The target is a polyketide cyclase/dehydrase from Bacteroidia, possibly a single domain of the protein.

Target sequence: MTTYESDIKTISSNEEVVFGILSDLNNLKKIQEQNPPTDKVKDLEFDTDSCKFVVEGFGKIGFKIIEREPNKTIKFESENAPVNVNVWIQLKQIEENKTAMKLTVKADLPAMIKMMVDKKLKEGVNMVADLLAKGLNK

Starting nanobody, numbered sequentially along the chain: QVQLVESGGGLVQAGGSLRLSCVVSGSTFSRSLIGWYRQAPGKQRELVAAILDDGSTNYVDSVKGRFTISKDNAKKTVYLQMNSLKPEDTADYFCNLQPRKNWNYEVWGQGTQVTVSS

Computed backbone of the complex, before any changes:
């Protein structure tokens, strides 16, 4: 089992507001439109519980929310990925209008895949967390 | 069924070279990730080099610049060219195959011994 964590990001809103926005993935569409995807990720689709996209060489992959722990955690599970991937968004209110956020990714990566993607996944998880935090701080 | 057969191991003096071969039969060779692993006595098996179905390659730091992985799609064969061999490279070398779209499936070869004398 391989784990990748983002740095902790600070959002200038209380955890209920942050959770409410992140708990409906249609809200992430607005954040994504302000930060266009790379050429390697295409055809982003969102609904309340899921997102789907096309990755060159791997086809259509998705993530679906499978758990919502109010104001604390949103858990995702992959769809159509070559291995099962879980993602967590974890929130902790640290002041009245200040929430800490961290993303965690877990997957059982074979050694060959881990050697190829390890740096990219660590950097990618943190980049997504940055984008979410920026969008949530507007 | 998929089978992998390694060959090319042997005894060589430090500084020498060997070329390992891994012949793949009965499968989707061109749509698979193929890698070389090694296991020294008393140690865990470790990845050495990998080649993707698109031809891209990756190596562990300890062999970069000395080892080269390559493939011949027509012969369904993957090679590991090992140059500037060191006693620390002494191990059983194994070929591994994993389909690009299903990483829970893998096939191992039987291995080929490489011994590097000082």

All structures and binding outcomes here were estimated by computation, and none has been measured.

## Trial 1: Position 96

N96->S shortened a polar side chain in the binder's CDR3 that only grazed the target's M112. The mutation was evaluated for its effect on binding, and the predicted call was neutral. Serine kept the same faint contact, suggesting that the asparagine's amide contributed little. The starting nanobody remained the best design so far.

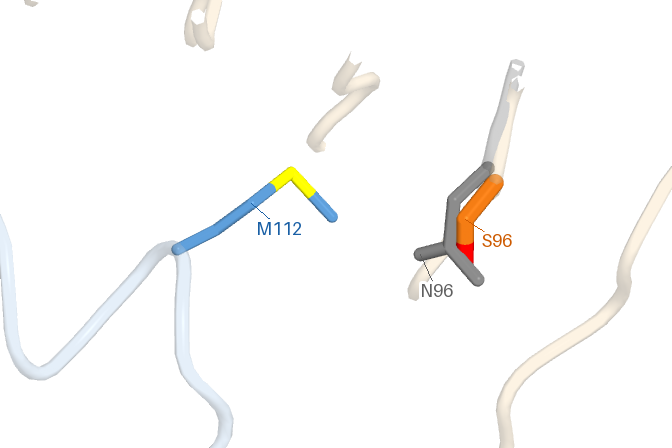
N96->S is shown beside the target's M112, with the old side chain gray, the new one orange and target residues blue. These views use one predicted model apiece and draw its polar contacts as dashes; only those that persist from model to model count as bonds in the text.

## Trial 2: Position 35

The binder was changed by G35->V in CDR1, where glycine had lain just within reach of the target's M112. What followed for predicted binding was severe impairment, and the mutation was dropped. No reliable bound arrangement emerged. Glycine has no side chain, so a branched valine may have crowded either the methionine or the binder's own neighboring residues.

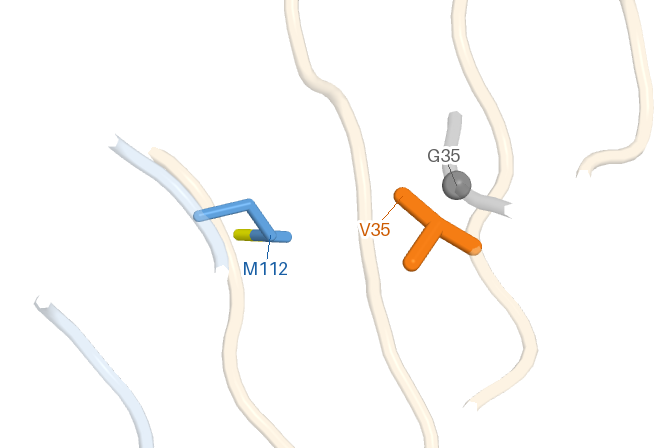
G35->V is shown with the target's M112.

## Trial 3: Positions 52 and 100

L52->T + R100->D altered two loops of the binder. L52 in CDR2 had rested against the target's M116, and R100 in CDR3 against the target's F58. Think of the pair as a downgrade to predicted binding; it was not kept.

The variant could not be placed on the target with confidence. Threonine has less reach than leucine, and aspartate replaces a long, positive side chain suited to an aromatic ring with a short, negative one. Either change could have been responsible.

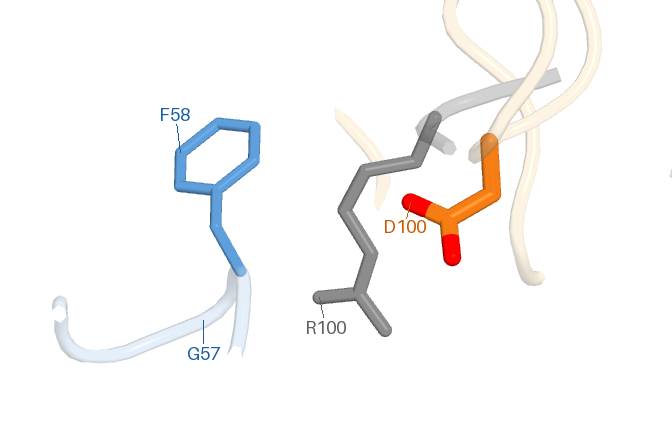
R100->D is shown with the target's G57 and F58, the variant laid onto the earlier design's pose.

## Trial 4: Position 50

A50->Y put a large aromatic residue in the binder's CDR2, where alanine had packed against the target's M112. On evaluation, the predicted call for binding was unfavorable, so alanine stayed. The model gave no dependable pose. Since a methyl group already reached the methionine, there was probably too little room for a ring.

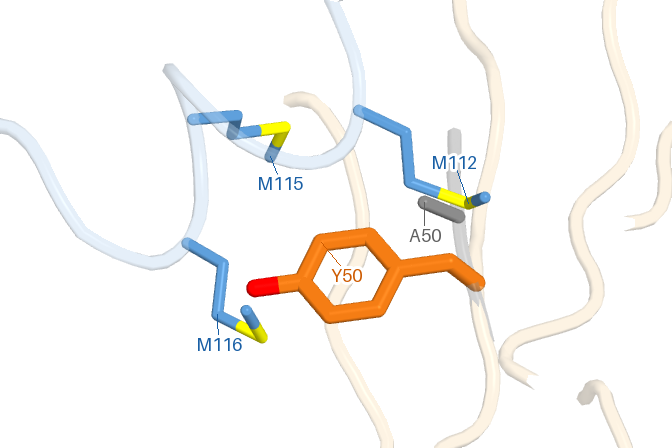
A50->Y is shown with the target's M112, M115 and M116.

## Trial 5: Position 52

The binder was changed by L52->Y, replacing the CDR2 leucine that lay against the target's M116. What followed for predicted binding was a large enhancement, and this became the best design so far.

Tyrosine kept the M116 contact, packed against the target's M112 as well, and formed a hydrogen bond to the M112 backbone. Elsewhere, the binder's W103 lost its contact with the target's P110. Aromatic rings pair well with methionine, and this position apparently had room for one. How much of the gain came from the hydrogen bond was unclear.

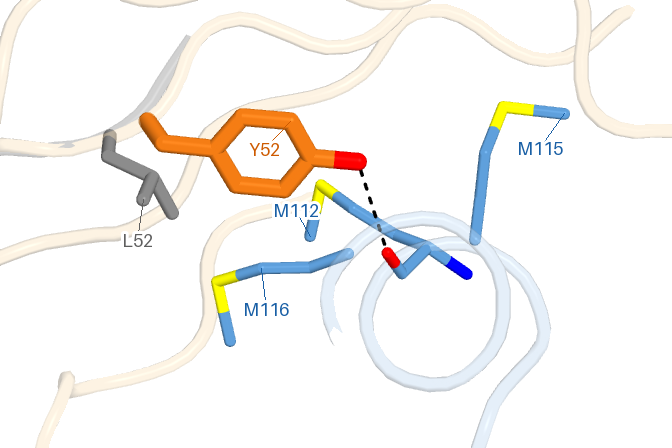
L52->Y is shown with the target's M112, M115 and M116.

## Trial 6: Position 35

G35->P replaced the binder's CDR1 glycine, which had only marginal contact with the target's M112. Think of it as a major downgrade to predicted binding; it was discarded. As with valine, no credible pose was found. Proline adds bulk, restricts the backbone and removes an amide hydrogen, so it may have distorted the binder as well as crowding the site.

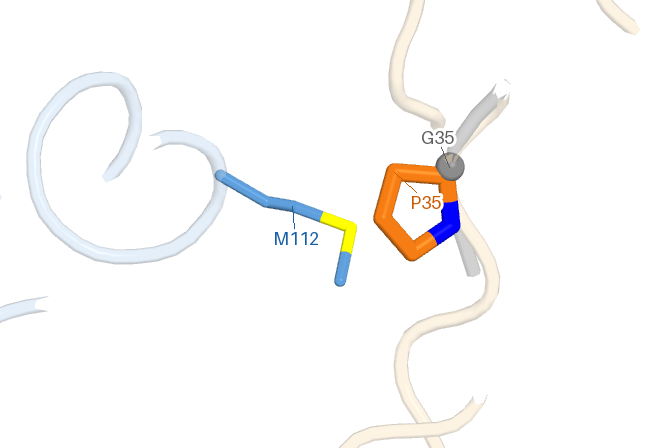
G35->P is shown with the target's M112, the variant laid onto the earlier design's pose.

## Trial 7: Position 98

Q98->I exchanged a polar residue for a hydrophobic one in the binder's CDR3, where glutamine had packed against the target's P110 and M112. Its effect on binding was evaluated, and the predicted call was favorable. It joined Y52 in the best design so far.

Isoleucine held those contacts and also reached the target's I113, while the binder's E106 came to rest on P110. These target side chains offer an amide no good hydrogen-bonding partner, so a hydrocarbon probably matched them better.

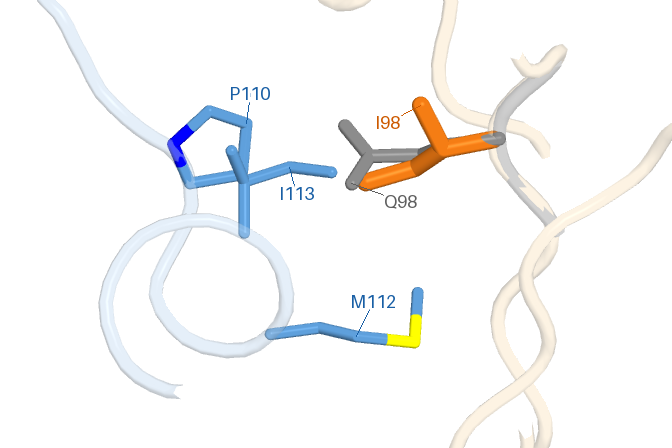
Q98->I is shown with the target's P110, M112 and I113.

## Trial 8: Positions 35 and 103

The binder was changed by G35->L + W103->L. G35 had skimmed the target's M112. W103, in CDR3, had packed against the target's F58, P82, V83, L109, I113 and M116, with a backbone-to-backbone hydrogen bond to P82. What followed for predicted binding was severe impairment, and neither mutation was kept.

The modelled binder moved to a different site, with L35 on the target's I94 and L103 among its I8, Q90, K92, A100, M101 and K102. These contacts more likely reflected loss of the original fit than a useful alternative. The trial could not divide the blame between the mutations.

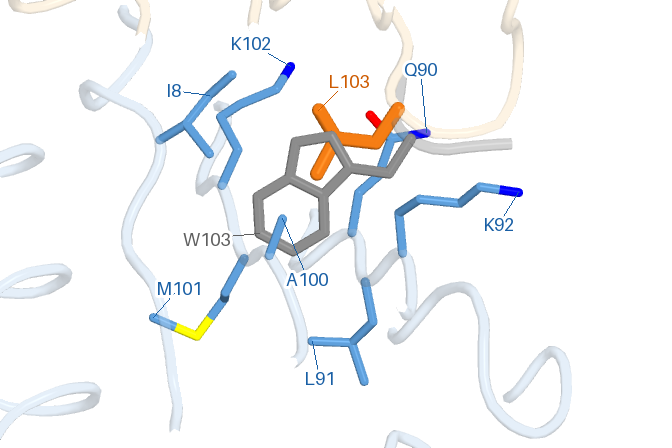
W103->L is shown with target residues including I8, Q90, K92 and M101, the old binder laid onto the new pose.

## Trial 9: Position 33

L33->V trimmed a CDR1 side chain of the binder that packed against the target's M112 and M116. Think of it as a neutral mutation for predicted binding; leucine was retained.

Valine kept M112 but no longer reached M116. The binder's Y37 and N96 gained packing on M112, while its Y52 lost that packing. These small shifts may have offset one another, leaving a shorter hydrophobic residue adequate.

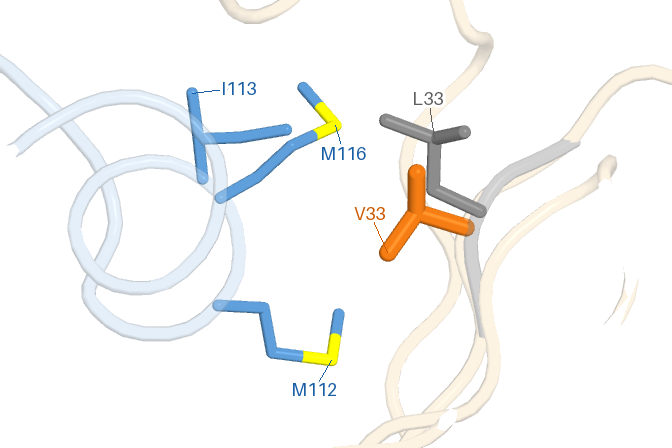
L33->V is shown with the target's M112, I113 and M116.

## Trial 10: Positions 105 and 106

Y105->I + E106->Q changed adjacent residues in the binder's CDR3. Y105 had no consistent contact with the target, and E106 lay against the target's P110. The pair was evaluated for its effect on binding, and the predicted call was favorable. Both were carried into the best design so far.

I105 still made no consistent contact, and Q106 still packed on P110. The binder's N96 gained packing on the target's M112 as its L33 lost it. The contacts did not explain the gain. Removing a charge beside a nonpolar patch or subtly reshaping the loop might have helped, but neither mutation was tested alone.

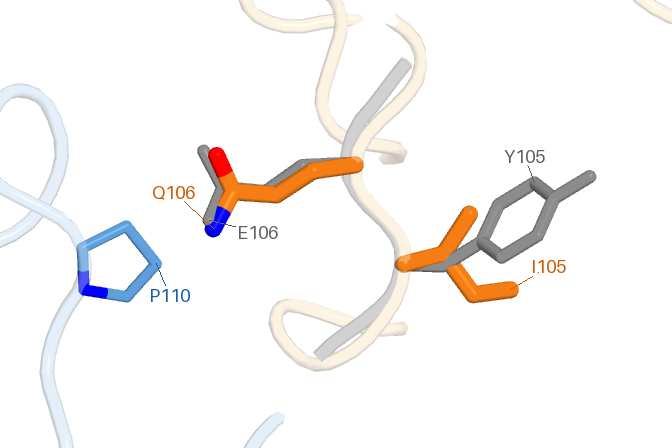
Y105->I + E106->Q is shown with the target's P110.

## Trial 11: Position 96

The binder was changed by N96->I, at a CDR3 asparagine that now packed against the target's M112. What followed for predicted binding was no net effect, so asparagine stayed.

Isoleucine only brushed M112. The binder's Y37 lost a hydrogen bond to the M112 backbone, and its Q106 lost contact with the target's P110. With serine also neutral earlier, this position seemed tolerant, and a more hydrophobic side chain brought no evident benefit.

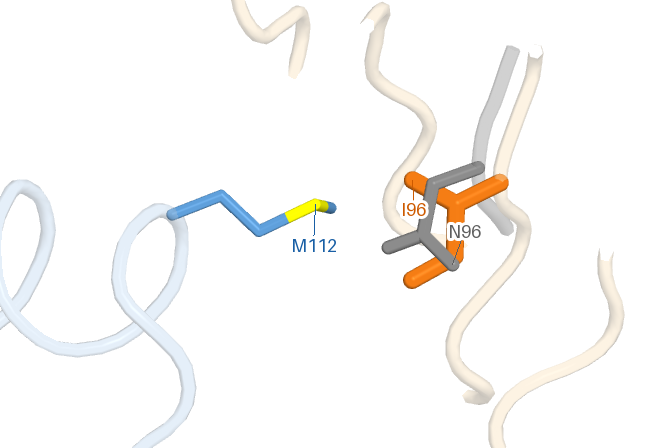
N96->I is shown with the target's M112.

## Trial 12: Position 103

W103->L was made alone. The binder's tryptophan had spanned the target's F58, P82, V83, L109, I113 and M116, and was joined to P82 by a backbone hydrogen bond. Think of this mutation as a major downgrade to predicted binding; it was not adopted.

Leucine packed only on P82 and I113, and the hydrogen bond disappeared. The binder's R100 also lost the target's F58, and its N96 lost M112. Hydrophobicity alone was evidently insufficient: the broad indole ring probably filled this pocket and steadied the surrounding loop.

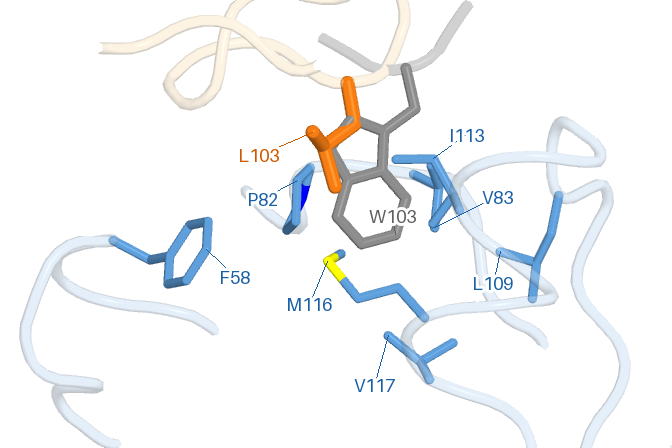
W103->L is shown with the target's F58, P82, V83, L109, I113, M116 and V117.

## Trial 13: Positions 33 and 102

L33->G + N102->D altered two lightly engaged binder residues. L33 in CDR1 now only grazed the target's M112, I113 and M116, and N102 in CDR3 just reached the target's P82. On evaluation, the predicted call for binding was strongly unfavorable, and the pair was set aside.

No trustworthy pose remained. Glycine may have left a gap or loosened CDR1, while aspartate brought a charge close to a largely nonpolar surface. Their effects could not be separated.

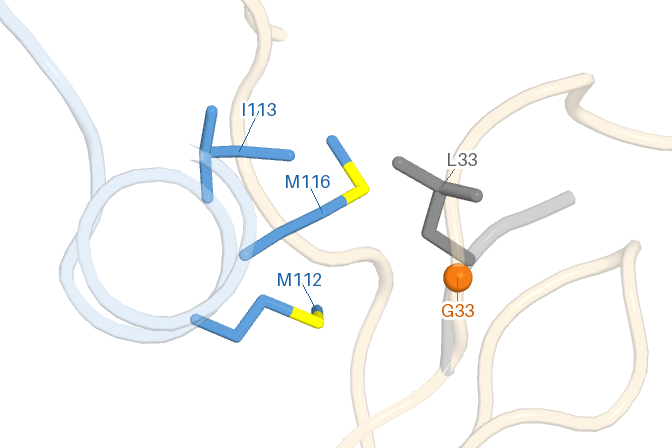
L33->G is shown with the target's M112, I113 and M116, the variant laid onto the earlier design's pose.

## Trial 14: Position 33

The binder was changed by L33->R, replacing the leucine in light contact with the target's M112, I113 and M116. What followed for predicted binding was severe impairment, so leucine stayed.

The complex could not be modelled with confidence. Arginine is long and charged, and these target side chains offer nothing to balance a charge. Given that valine was tolerated, the position seemed to need a modest hydrophobic residue even though its contacts were light.

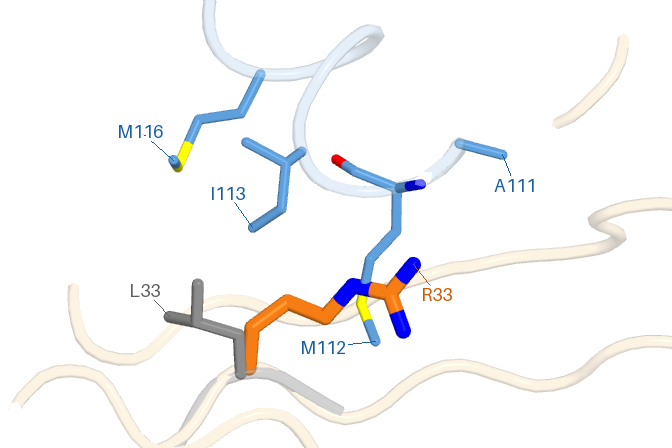
L33->R is shown with the target's A111, M112, I113 and M116, the variant laid onto the earlier design's pose.

## Trial 15: Positions 52 and 59

Y52->N + Y59->F changed two tyrosines in the binder's CDR2. Y52 had packed on the target's M112 and M116 and hydrogen-bonded to the M112 backbone, whereas Y59 only skimmed the target's M115. Think of the pair as neutral for predicted binding; the best design so far was unchanged.

N52 kept only the M116 contact, and F59 still skimmed M115. The binder's K101 gained packing on the target's F58, while its W103 lost M116. The contacts did not readily explain why giving up Y52 cost so little. Other changes may have compensated, but neither its ring nor its hydrogen bond appeared indispensable in this setting.

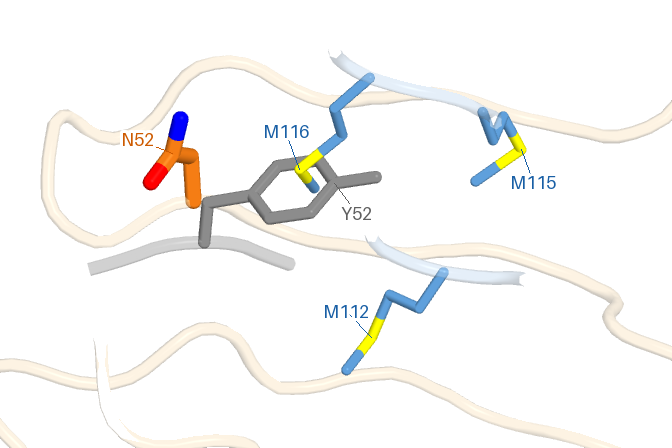
Y52->N is shown with the target's M112, M115 and M116.

## Trial 16: Position 34

I34->M swapped one hydrophobic residue for another in the binder's CDR1, at the fringe of contact with the target's M112. It was evaluated for its effect on binding, and the predicted call was neutral, so isoleucine remained.

Methionine stayed equally peripheral. The binder's L33 regained packing on M112 while its N96 lost it. This side chain probably faced mainly into the nanobody, leaving it little influence on the interface.

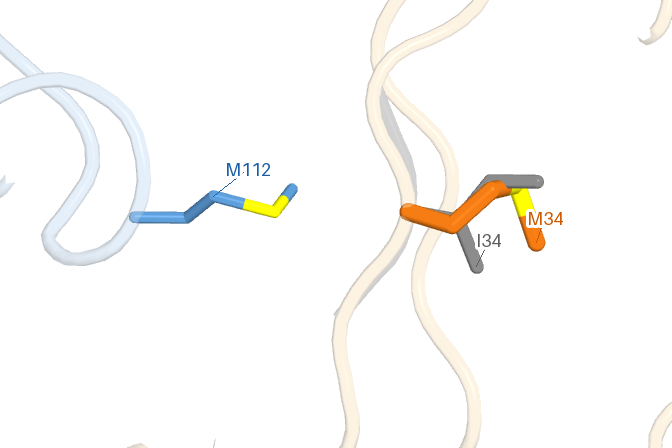
I34->M is shown with the target's M112.

## Trial 17: Positions 102 and 103

The binder was changed by N102->R + W103->T in CDR3. N102 had brushed the target's P82, and W103 had filled the pocket formed by the target's F58, P82, V83, L109, I113 and M116, hydrogen-bonding to the P82 backbone. What followed for predicted binding was severe impairment, and the pair was not kept.

R102 made no lasting contact. T103 formed a hydrogen bond to the P82 backbone but packed only on I113. The binder's R100 lost F58, although its Y37 gained packing on the target's M112. The result resembled that of W103->L and suggested that a hydrogen bond could not replace the ring's packing, though R102 may also have contributed.

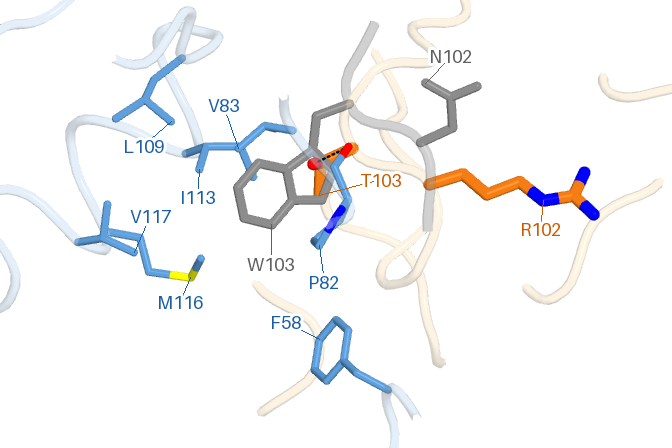
N102->R + W103->T is shown with target residues including F58, P82, V83, L109, I113 and M116.

## The final design

The best design overall came from trial 10 and carried L52->Y + Q98->I + Y105->I + E106->Q. It was predicted to bind far better than the starting nanobody, and its interface was modelled with confidence.

Final sequence: QVQLVESGGGLVQAGGSLRLSCVVSGSTFSRSLIGWYRQAPGKQRELVAAIYDDGSTNYVDSVKGRFTISKDNAKKTVYLQMNSLKPEDTADYFCNLIPRKNWNIQVWGQGTQVTVSS

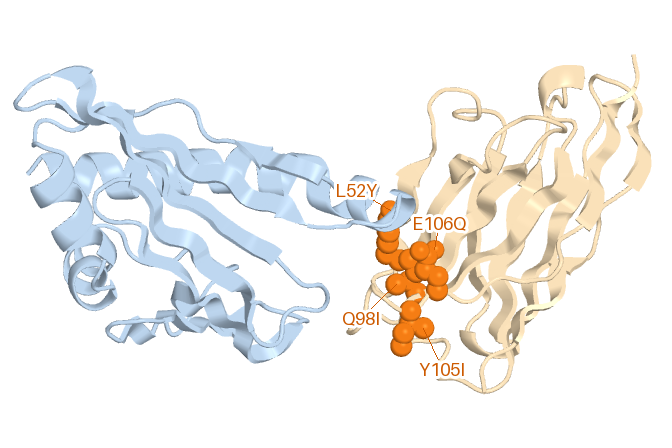
The whole final complex is shown with the target pale blue, the binder pale orange and the side chains that differ from the start as orange spheres.

## What this target wants from a binder

The predictions favored close, largely nonpolar packing around the target's helix at A111 to V117 and the pocket beside it. The binder's W103 occupied that pocket, and every variant lacking it fared much worse. Nearby, the binder's R100 lay on the target's F58 and hydrogen-bonded to the G57 backbone, though it was never changed alone.

Around the target's M112, the predictions favored a hydrophobic isoleucine at binder position 98 and tyrosine over leucine at 52, although asparagine at 52 was tolerated alongside F59. They favored small residues at 35 and 50, namely glycine and alanine, and leucine or valine at 33. I105 and Q106 helped as a pair, while positions 34 and 96 accepted the substitutions tried. The binder's Y37, L47 and N58 completed the contact with the helix but were not varied.

The changes to avoid, according to these predictions, were shrinking the binder's W103, adding bulk at 35 or 50, and placing arginine at 33 beside the target's hydrophobic helix.